# Designing a minibinder for a Wallemia mellicola RGS domain-containing protein

The target is an RGS domain-containing protein from Wallemia mellicola.

Target sequence: MRIKHKSSLRLTDVMEDQTLRWKFEAYLKDNERSIENLEFVSWFEDYKIKFRKITPQMQAKEAIRVLTRYFYRNSSHELNLDEDVKVKTINVVKYCIDNRQPVHPSGFQQAFEISRSLIECSSIPMFISHLKARKRPSLRDVLSSNIRRSFESF

Starting binder: DDEDEIEELEKFEAFIEEELDDDEENDDLAMEIFSIFLRVLDAIQKGDDPEFKELIRQLRKLIRKH

Predicted structure:
């Protein structure tokens, strides 16, 4: 019964449960090598909240950190995005900085939507499958061990 | 040369993180440093060594004014 409802598991559900979040982060690091998608999506959600509370200089600093880590090809943490999406995002940030304009979150919106879609439509379903595969052997072993131990002690 | 470029980039990243945090003003010097830093990243990605060296020279000049 629970498994049918778990097929609709959302990113927000995973991130609200500390244990599930930890397992999902480990899964992304060890099995998909895609923790960067989650890191970027999490940054973007936080940036939307704090954007109007920080100066344009602080906005630019945060944007540069994100571009350096996730958008330039020489980074070991580069997001798996089409080149035109990455170039467009970089150019919006450069325009804002060059013209002393706020670095509005909308400049990252397309990259965010793609990264979130990869998480929601691919990573989470595969994570659920990963958990189910590990759970089957563990449940059988536990049940067998407990029944055997109980009889042996008598 | 690639090792020198990486080391120089790391120095500027550290400068950005440490020295430009506390400006409560819309500091044109800081924003110019950010603009040139992004052009350094572009030059690295394109493998444009002459452009990289010129941009690093400009960054050093601006930082000395700080």
């Amino acid at each position: 019964m629970r498994i049918k409802h778990k097929s609709s598991l959302r990113l927000t559900d995973v991130m609200e449960d500390q244990t599930l979040r930890w397992k999902f982060e480990a899964y992304l690091k060890d099995n998909e090598r895609s923790i960067e998608n989650l890191e970027f999506v999490s940054w973007f959600e936080d940036y939307k909240i704090k954007f109007r509370k920080i100066t344009p200089q602080m906005q630019a600093k945060e944007a540069i950190r994100v571009l350096t880590r996730y958008f330039y090809r020489n980074s070991s943490h580069e997001l798996n995005l089409d080149e035109d999406v990455k170039v467009k995002t970089i150019n919006v940030v450069k325009y804002c900085i060059d013209n002393r304009q706020p670095v509005h979150p909308s400049g990252f919106q397309q990259a965010f939507e793609i990264s979130r879609s990869l998480i929601e439509c691919s990573s989470i379903p595969m994570f659920i499958s990963h958990l189910k595969a590990r759970k089957r052997p563990s449940l059988r072993d536990v049940l067998s061990s407990n029944i055997r131990r109980s009889f042996e002690s008598f | 040369d690639d090792e020198d470029e990486i080391e120089e980039l790391e120095k500027f990243e550290a400068f950005i993180e440490e020295e430009l945090d506390d400006d409560e003003e819309n500091d044109d010097l800081a924003m110019e440093i950010f603009s040139i830093f992004l052009r350094v990243l572009d030059a690295i990605q394109k493998g444009d060594d002459p452009e990289f060296k010129e941009l690093i020279r400009q960054l050093r000049k601006l930082i000395r004014k700080h």

All structures and changes in binding described here are computed, not measured.

## The connecting loop and its flanking helices

After D23N, the binder is predicted to hold the target more loosely than the starting design does. Loop residue Asp23 only grazes target Gln57, and asparagine finds no steady partner. Binder Asp28 also loses a backbone hydrogen bond to target Arg100, suggesting an indirect effect.

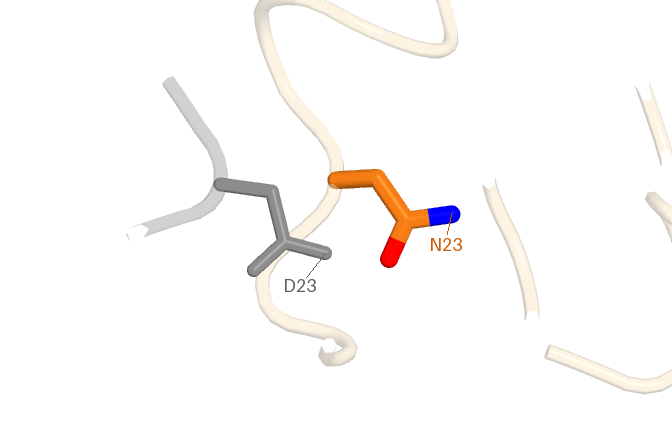
D23N, with the old side chain gray and the new one orange; target residues, blue in these close-ups, are too distant to appear here. The close-ups each come from a single predicted structure, whose polar contacts are dashed; the text follows the consensus of the predictions, so the two can differ.

Per the model, combining E13W, E24I and L38F severely impairs recognition. No reliable pose emerges. Binder Glu13 originally rests on target Thr68, and Leu38 on target Ile64 and Lys94. Larger rings may crowd these sites, but no single substitution can be blamed.

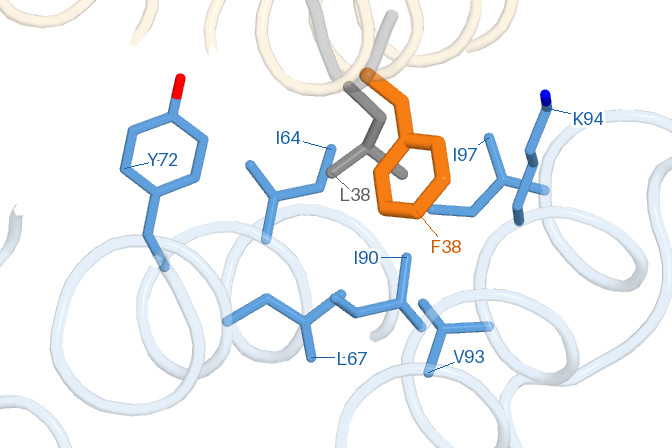
L38F among target residues including Ile64, Tyr72 and Lys94.

Introducing A30R is expected to lower binding. Ala30, in the binder's second helix, packs against target Gln57, whereas arginine makes no lasting contact. Binder Asp28 also loses its salt bridge to target Arg100, perhaps disturbed by the added positive charge.

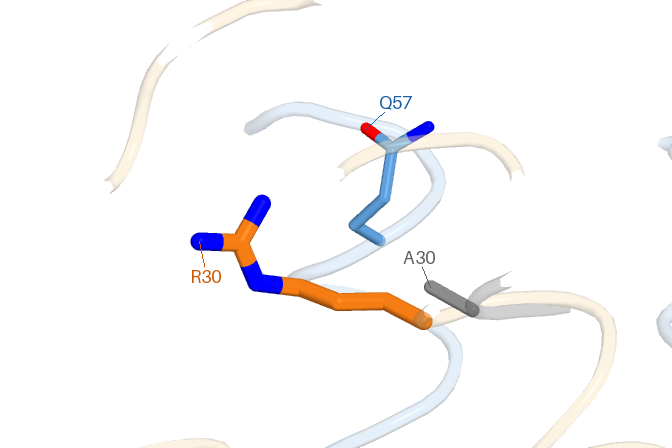
A30R beside target Gln57.

With E17M, L20A and L41Q, the modelled hold is far looser. The candidate has no dependable pose. It removes binder Glu17's salt bridge to target Arg65, shortens the marginally contacting Leu20, and puts a polar amide where Leu41 packs on target Thr68 and Tyr72.

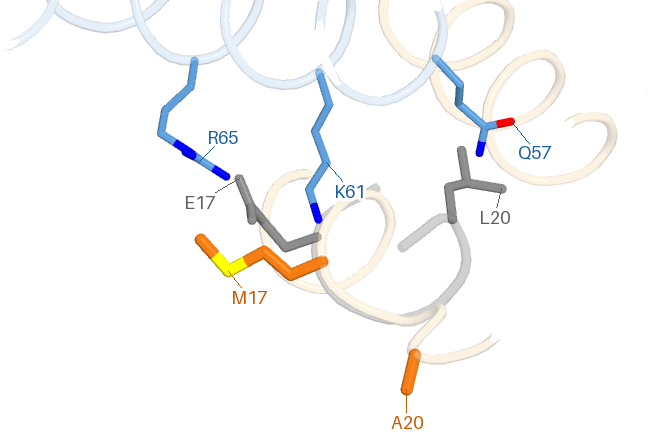
E17M and L20A overlaid on the earlier pose, with target Gln57, Lys61 and Arg65.

The model suggests that D21N leaves recognition intact. Loop residue Asp21 has no steady contact, and asparagine gains a hydrogen bond to target Lys61. That bond brings no clear advantage, so the substitution is not kept.

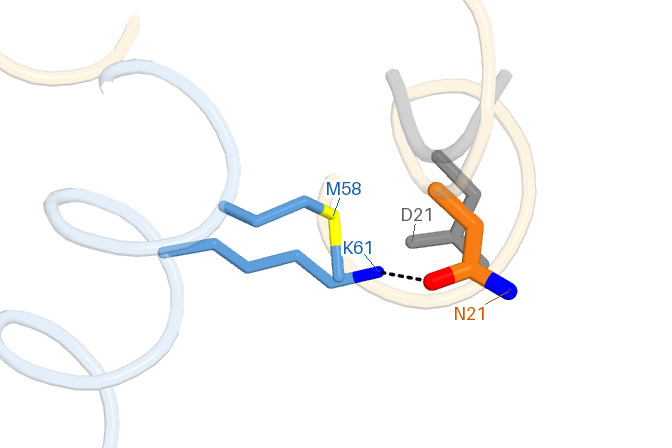
D21N near target Met58 and Lys61.

Introducing I16E lowers predicted binding. Binder Ile16 only brushes target Lys61, and glutamate forms no stable contact. Neighboring Glu17 loses its bonds to target Lys61 and Arg65, so isoleucine may help position the first helix. The starting design remains the best so far.

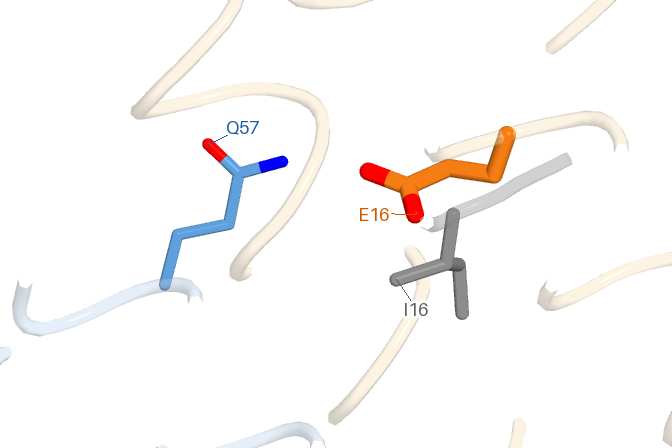
I16E, with the old binder overlaid on the new pose near target Gln57.

## The helix ends and the hydrophobic center

After D2E, I44F and Q45E, the binder is predicted to hold on more tightly. Binder Phe44 packs against target Asn74, which isoleucine hardly reached. Glu45 preserves glutamine's contacts with target Tyr72 and Arg73, despite approaching the like-charged target Glu83, while position 2 still has no steady partner. The added packing may help, though it is not tested alone. All three substitutions carry forward.

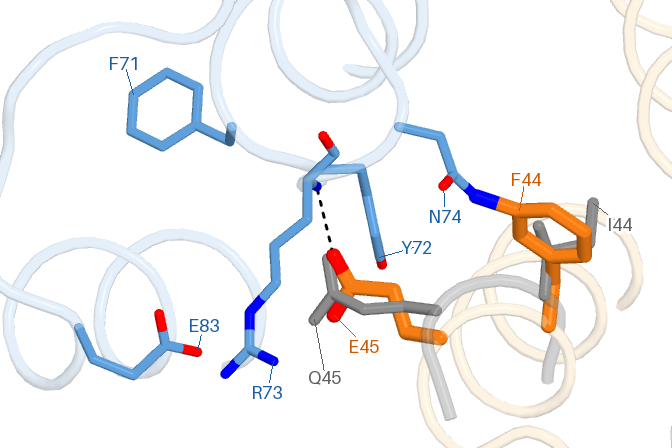
Q45E and I44F near target Tyr72, Arg73, Asn74 and Glu83.

Per the model, the combination of I6M, E17A and D28E enhances recognition. Binder Ile6 had no steady contact, but the longer, flexible methionine reaches target Thr68, Tyr72, Asn74 and Ser75. Ala17 gives up the salt bridge to target Arg65 and packs on target Lys61, while Glu28 maintains the bridge to target Arg100. Broader coverage by the first helix plausibly explains the gain, and this candidate becomes the best design so far.

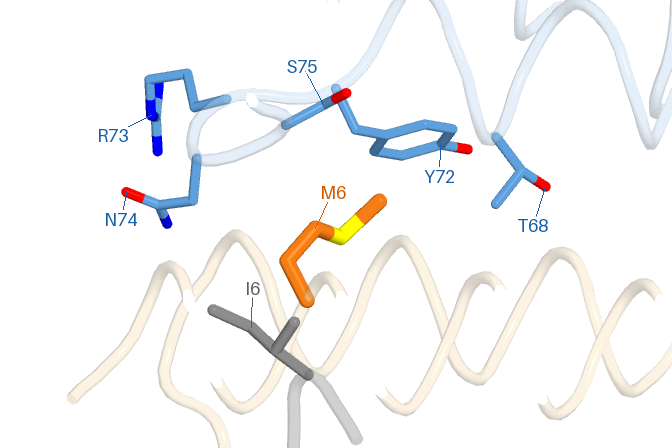
I6M, with the old binder overlaid on the new pose, near target Thr68, Tyr72, Asn74 and Ser75.

Introducing M31F, F37T and L38I is expected to lower binding sharply. Binder Phe31 exchanges methionine's contact with target Ala60 for one with Pro56. Ile38 retains leucine's partners, but Thr37 scarcely reaches target Ile64, on which phenylalanine packed. Threonine and isoleucine both branch near the backbone, which may also suit this helix less well. The candidate is set aside.

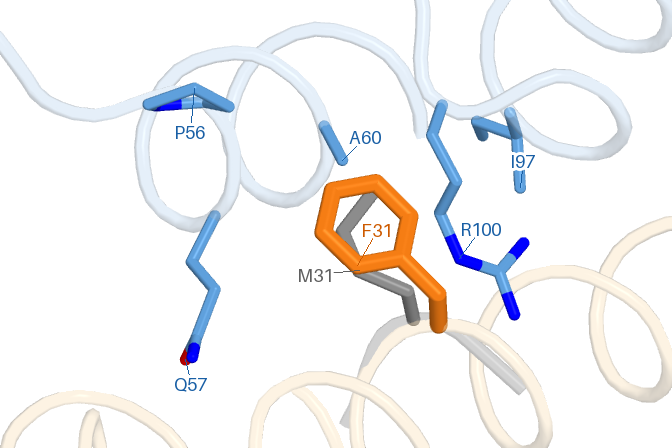
M31F near target Pro56, Gln57, Ala60, Ile97 and Arg100.

With M31F alone, the modelled hold is tighter than that of the best design so far. The ring again trades target Ala60 for Pro56 while keeping Gln57, Ile97 and Arg100, and its broad face may fill this patch better than methionine. The preceding loss therefore points to F37T, L38I or both. Phe31 carries forward.

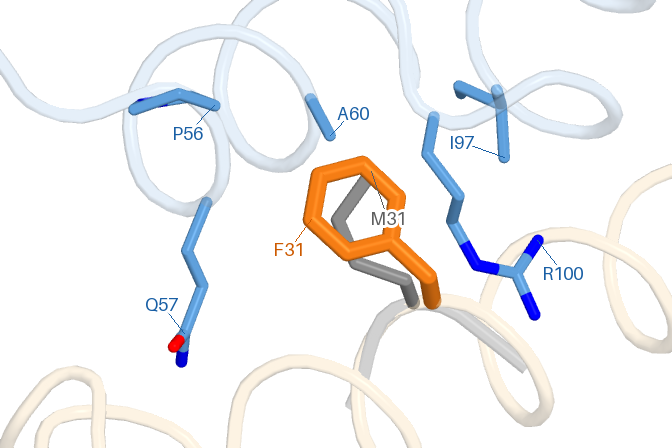
M31F with target Pro56, Gln57, Ala60, Ile97 and Arg100.

The model indicates that F34E, S35Y and F37L together greatly impair recognition. No convincing pose remains. Binder Phe34 had covered target Gln57, Ala60, Lys61, Ile64 and Ile97, a largely nonpolar surface where burying a charge would be costly. The candidate also replaces Ser35, which hydrogen-bonds to target Asp98, and Phe37, which packs on target Ile64 and Thr68.

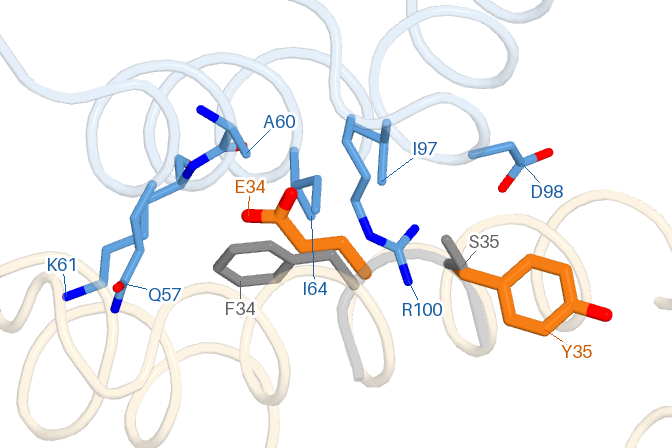
F34E and S35Y overlaid on the earlier pose, with target Ile64, Ile97 and Asp98.

Introducing E10A, F34Y and E45K lowers predicted binding drastically. Again the pose is unresolved. Binder Glu10 had packed on target Thr68 and Arg69, which alanine may be too short to reach. Tyr34 would bring a hydroxyl into nonpolar surroundings, and Lys45 a positive charge beside target Arg73. Any of these could contribute.

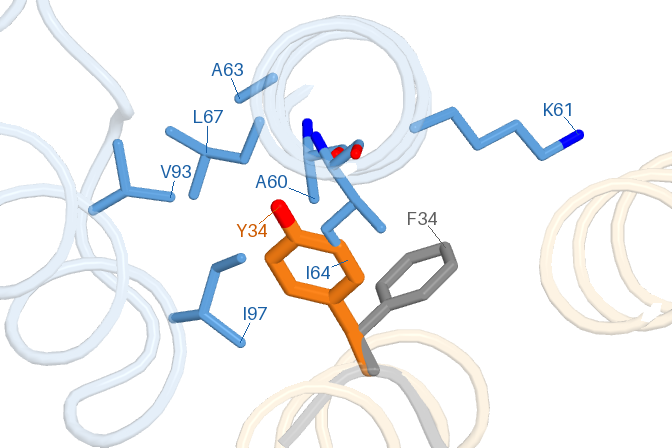
F34Y overlaid on the earlier pose, among target Ala60, Ile64, Leu67 and Ile97.

## The interface rim and neighboring sites

After A30S, the binder is expected to hold on more loosely. Serine keeps alanine's packing on target Gln57 and adds a hydrogen bond, yet distant binder residues Glu2 and Met6 lose contacts. The local contacts do not explain the decline. Since arginine also fared worse, alanine's small size and strong helix preference may matter.

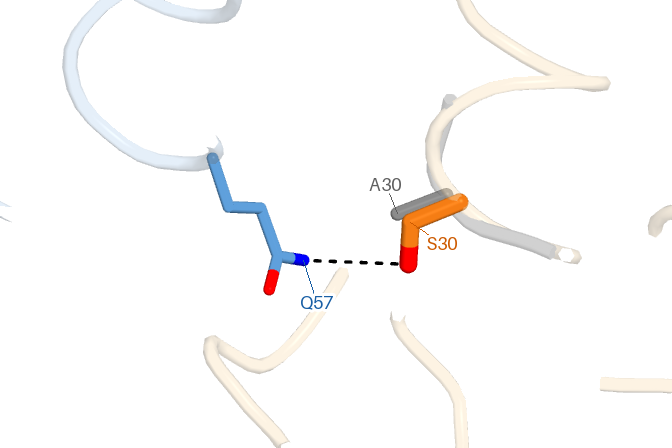
A30S beside target Gln57.

Per the model, E2H, M6N and S35N together severely impair recognition. Binder Glu2, which by now hydrogen-bonds to target Asn74, gives way to a histidine with no steady contact. Asn6 loses all of methionine's packing, and Asn35 lacks serine's hydrogen bond to target Asp98. Both helices thus lose attachments.

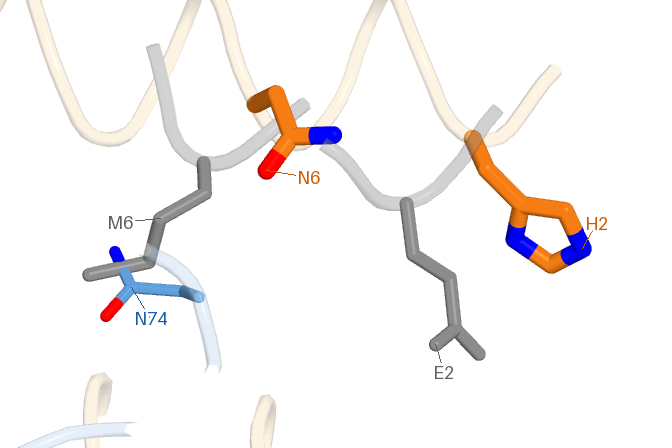
M6N and E2H near target Asn74, with the old binder overlaid on the new pose.

Introducing E10V, E13A and E28R is predicted to lower binding greatly. Binder Val10 keeps target Thr68 but loses Arg69, and Ala13 gives up most of glutamate's packing on target Ile64, Arg65 and Thr68. Arg28 replaces a salt bridge with a like charge beside target Arg100. Removing three acids near target arginines probably spoils the charge match.

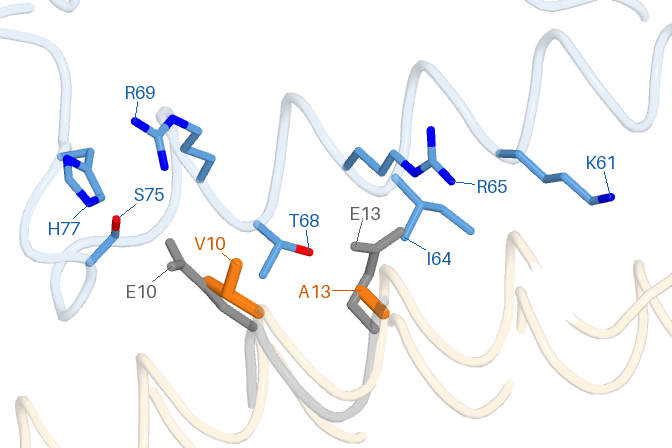
E10V and E13A near target Ile64, Arg65, Thr68 and Arg69.

With E13Y, E24Y and F34W, the computed hold is looser. Binder Tyr13 gains a hydrogen bond to the backbone of target Lys61 but leaves Thr68, while Tyr24 stays marginal. Trp34 packs only on target Lys61 and Ile64, losing Gln57, Ala60 and Ile97, so the larger ring may fit less well.

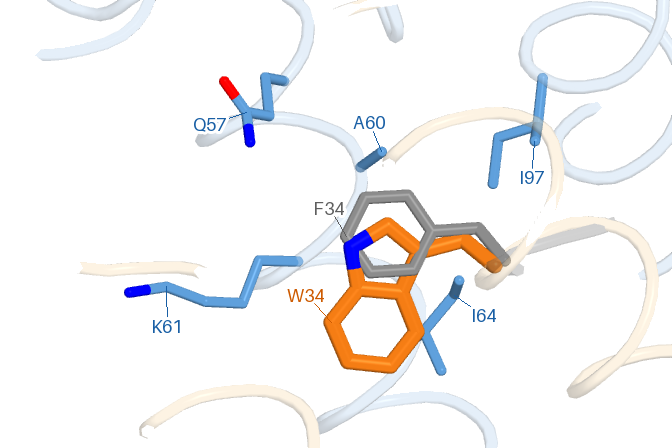
F34W with target Gln57, Ala60, Lys61, Ile64 and Ile97.

The model suggests that combining E13Q, D42S and E45W impairs recognition. Binder Gln13 loses contact with target Ile64, and Ser42 lacks both aspartate's hydrogen bond to target Tyr72 and its salt bridge to Lys94. Trp45 extends its packing to target Glu83 and Val87, apparently without making up for the losses.

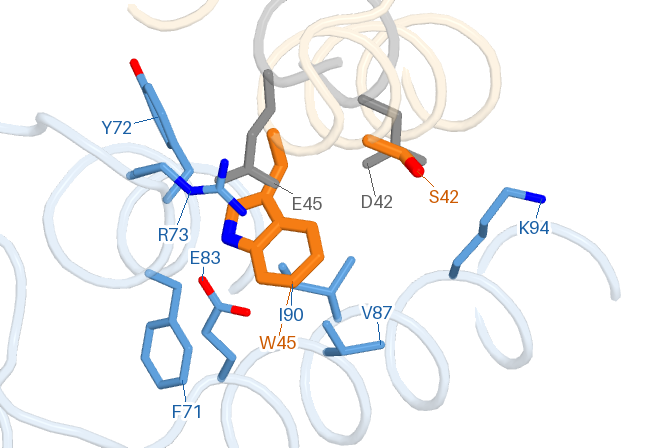
E45W and D42S near target Tyr72, Arg73, Glu83, Val87 and Lys94.

Introducing D42N is expected to leave binding intact. Asparagine loses the salt bridge to target Lys94 but keeps the hydrogen bond to Tyr72, and binder Glu45 gains a bridge to target Arg73. Charge at position 42 therefore seems dispensable. With no clear gain, Asp42 stays.

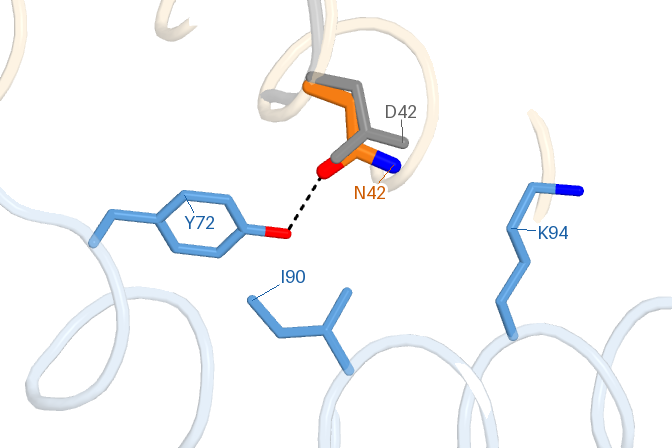
D42N near target Tyr72, Ile90 and Lys94.

After E24P, the binder is predicted to hold on about as tightly as the best design so far. Loop residue Glu24 only skims target Thr55, Pro56 and Gln57, and proline makes no steady contact. The loop seems to tolerate its rigidity, but the substitution is not kept.

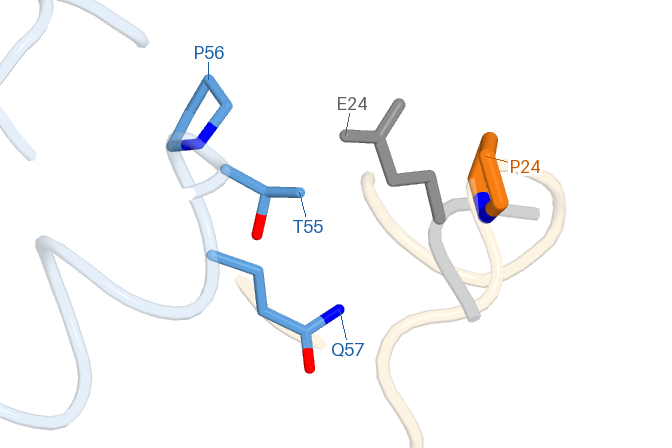
E24P near target Thr55, Pro56 and Gln57.

## What the target asks of a binder

The best design overall carries D2E, I6M, E17A, D28E, M31F, I44F and Q45E. It has a confidently modelled interface and is predicted to bind far better than the starting design.

Final binder: DEEDEMEELEKFEAFIAEELDDDEENDELAFEIFSIFLRVLDAFEKGDDPEFKELIRQLRKLIRKH

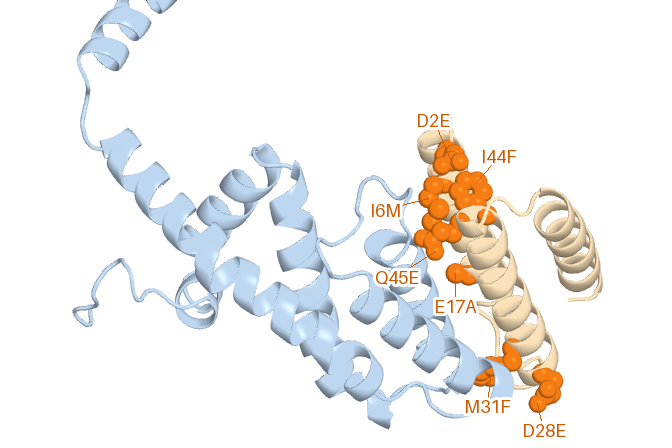
The final complex, with the target pale blue, the binder pale orange and side chains that differ from the start as orange spheres.

The predictions favor a hydrophobic face on the binder's second helix: Phe31, Phe34, Phe37, Leu38 and Leu41, covering the target from Pro56 and Ile97 across Ile64 to Tyr72. Phe31 is the only improvement demonstrated alone. On the first helix, a long, nonpolar Met6 extends coverage toward target Asn74 and Ser75.

Around this center, the predictions favor glutamates at binder positions 10, 13 and 28, facing target Arg69, Arg65 and Arg100. Hydrogen bonds complete the rim: Ser35 to target Asp98, aspartate or asparagine at 42 to target Tyr72, and Glu45 to the backbone of target Arg73.

The predictions also favor retaining binder Ile16, Asp23 and Ala30, despite their modest contacts. They discourage positive charges near the target's arginines, smaller or more polar residues on the hydrophobic face, and replacements for Phe34, although these warnings rest mostly on combined substitutions.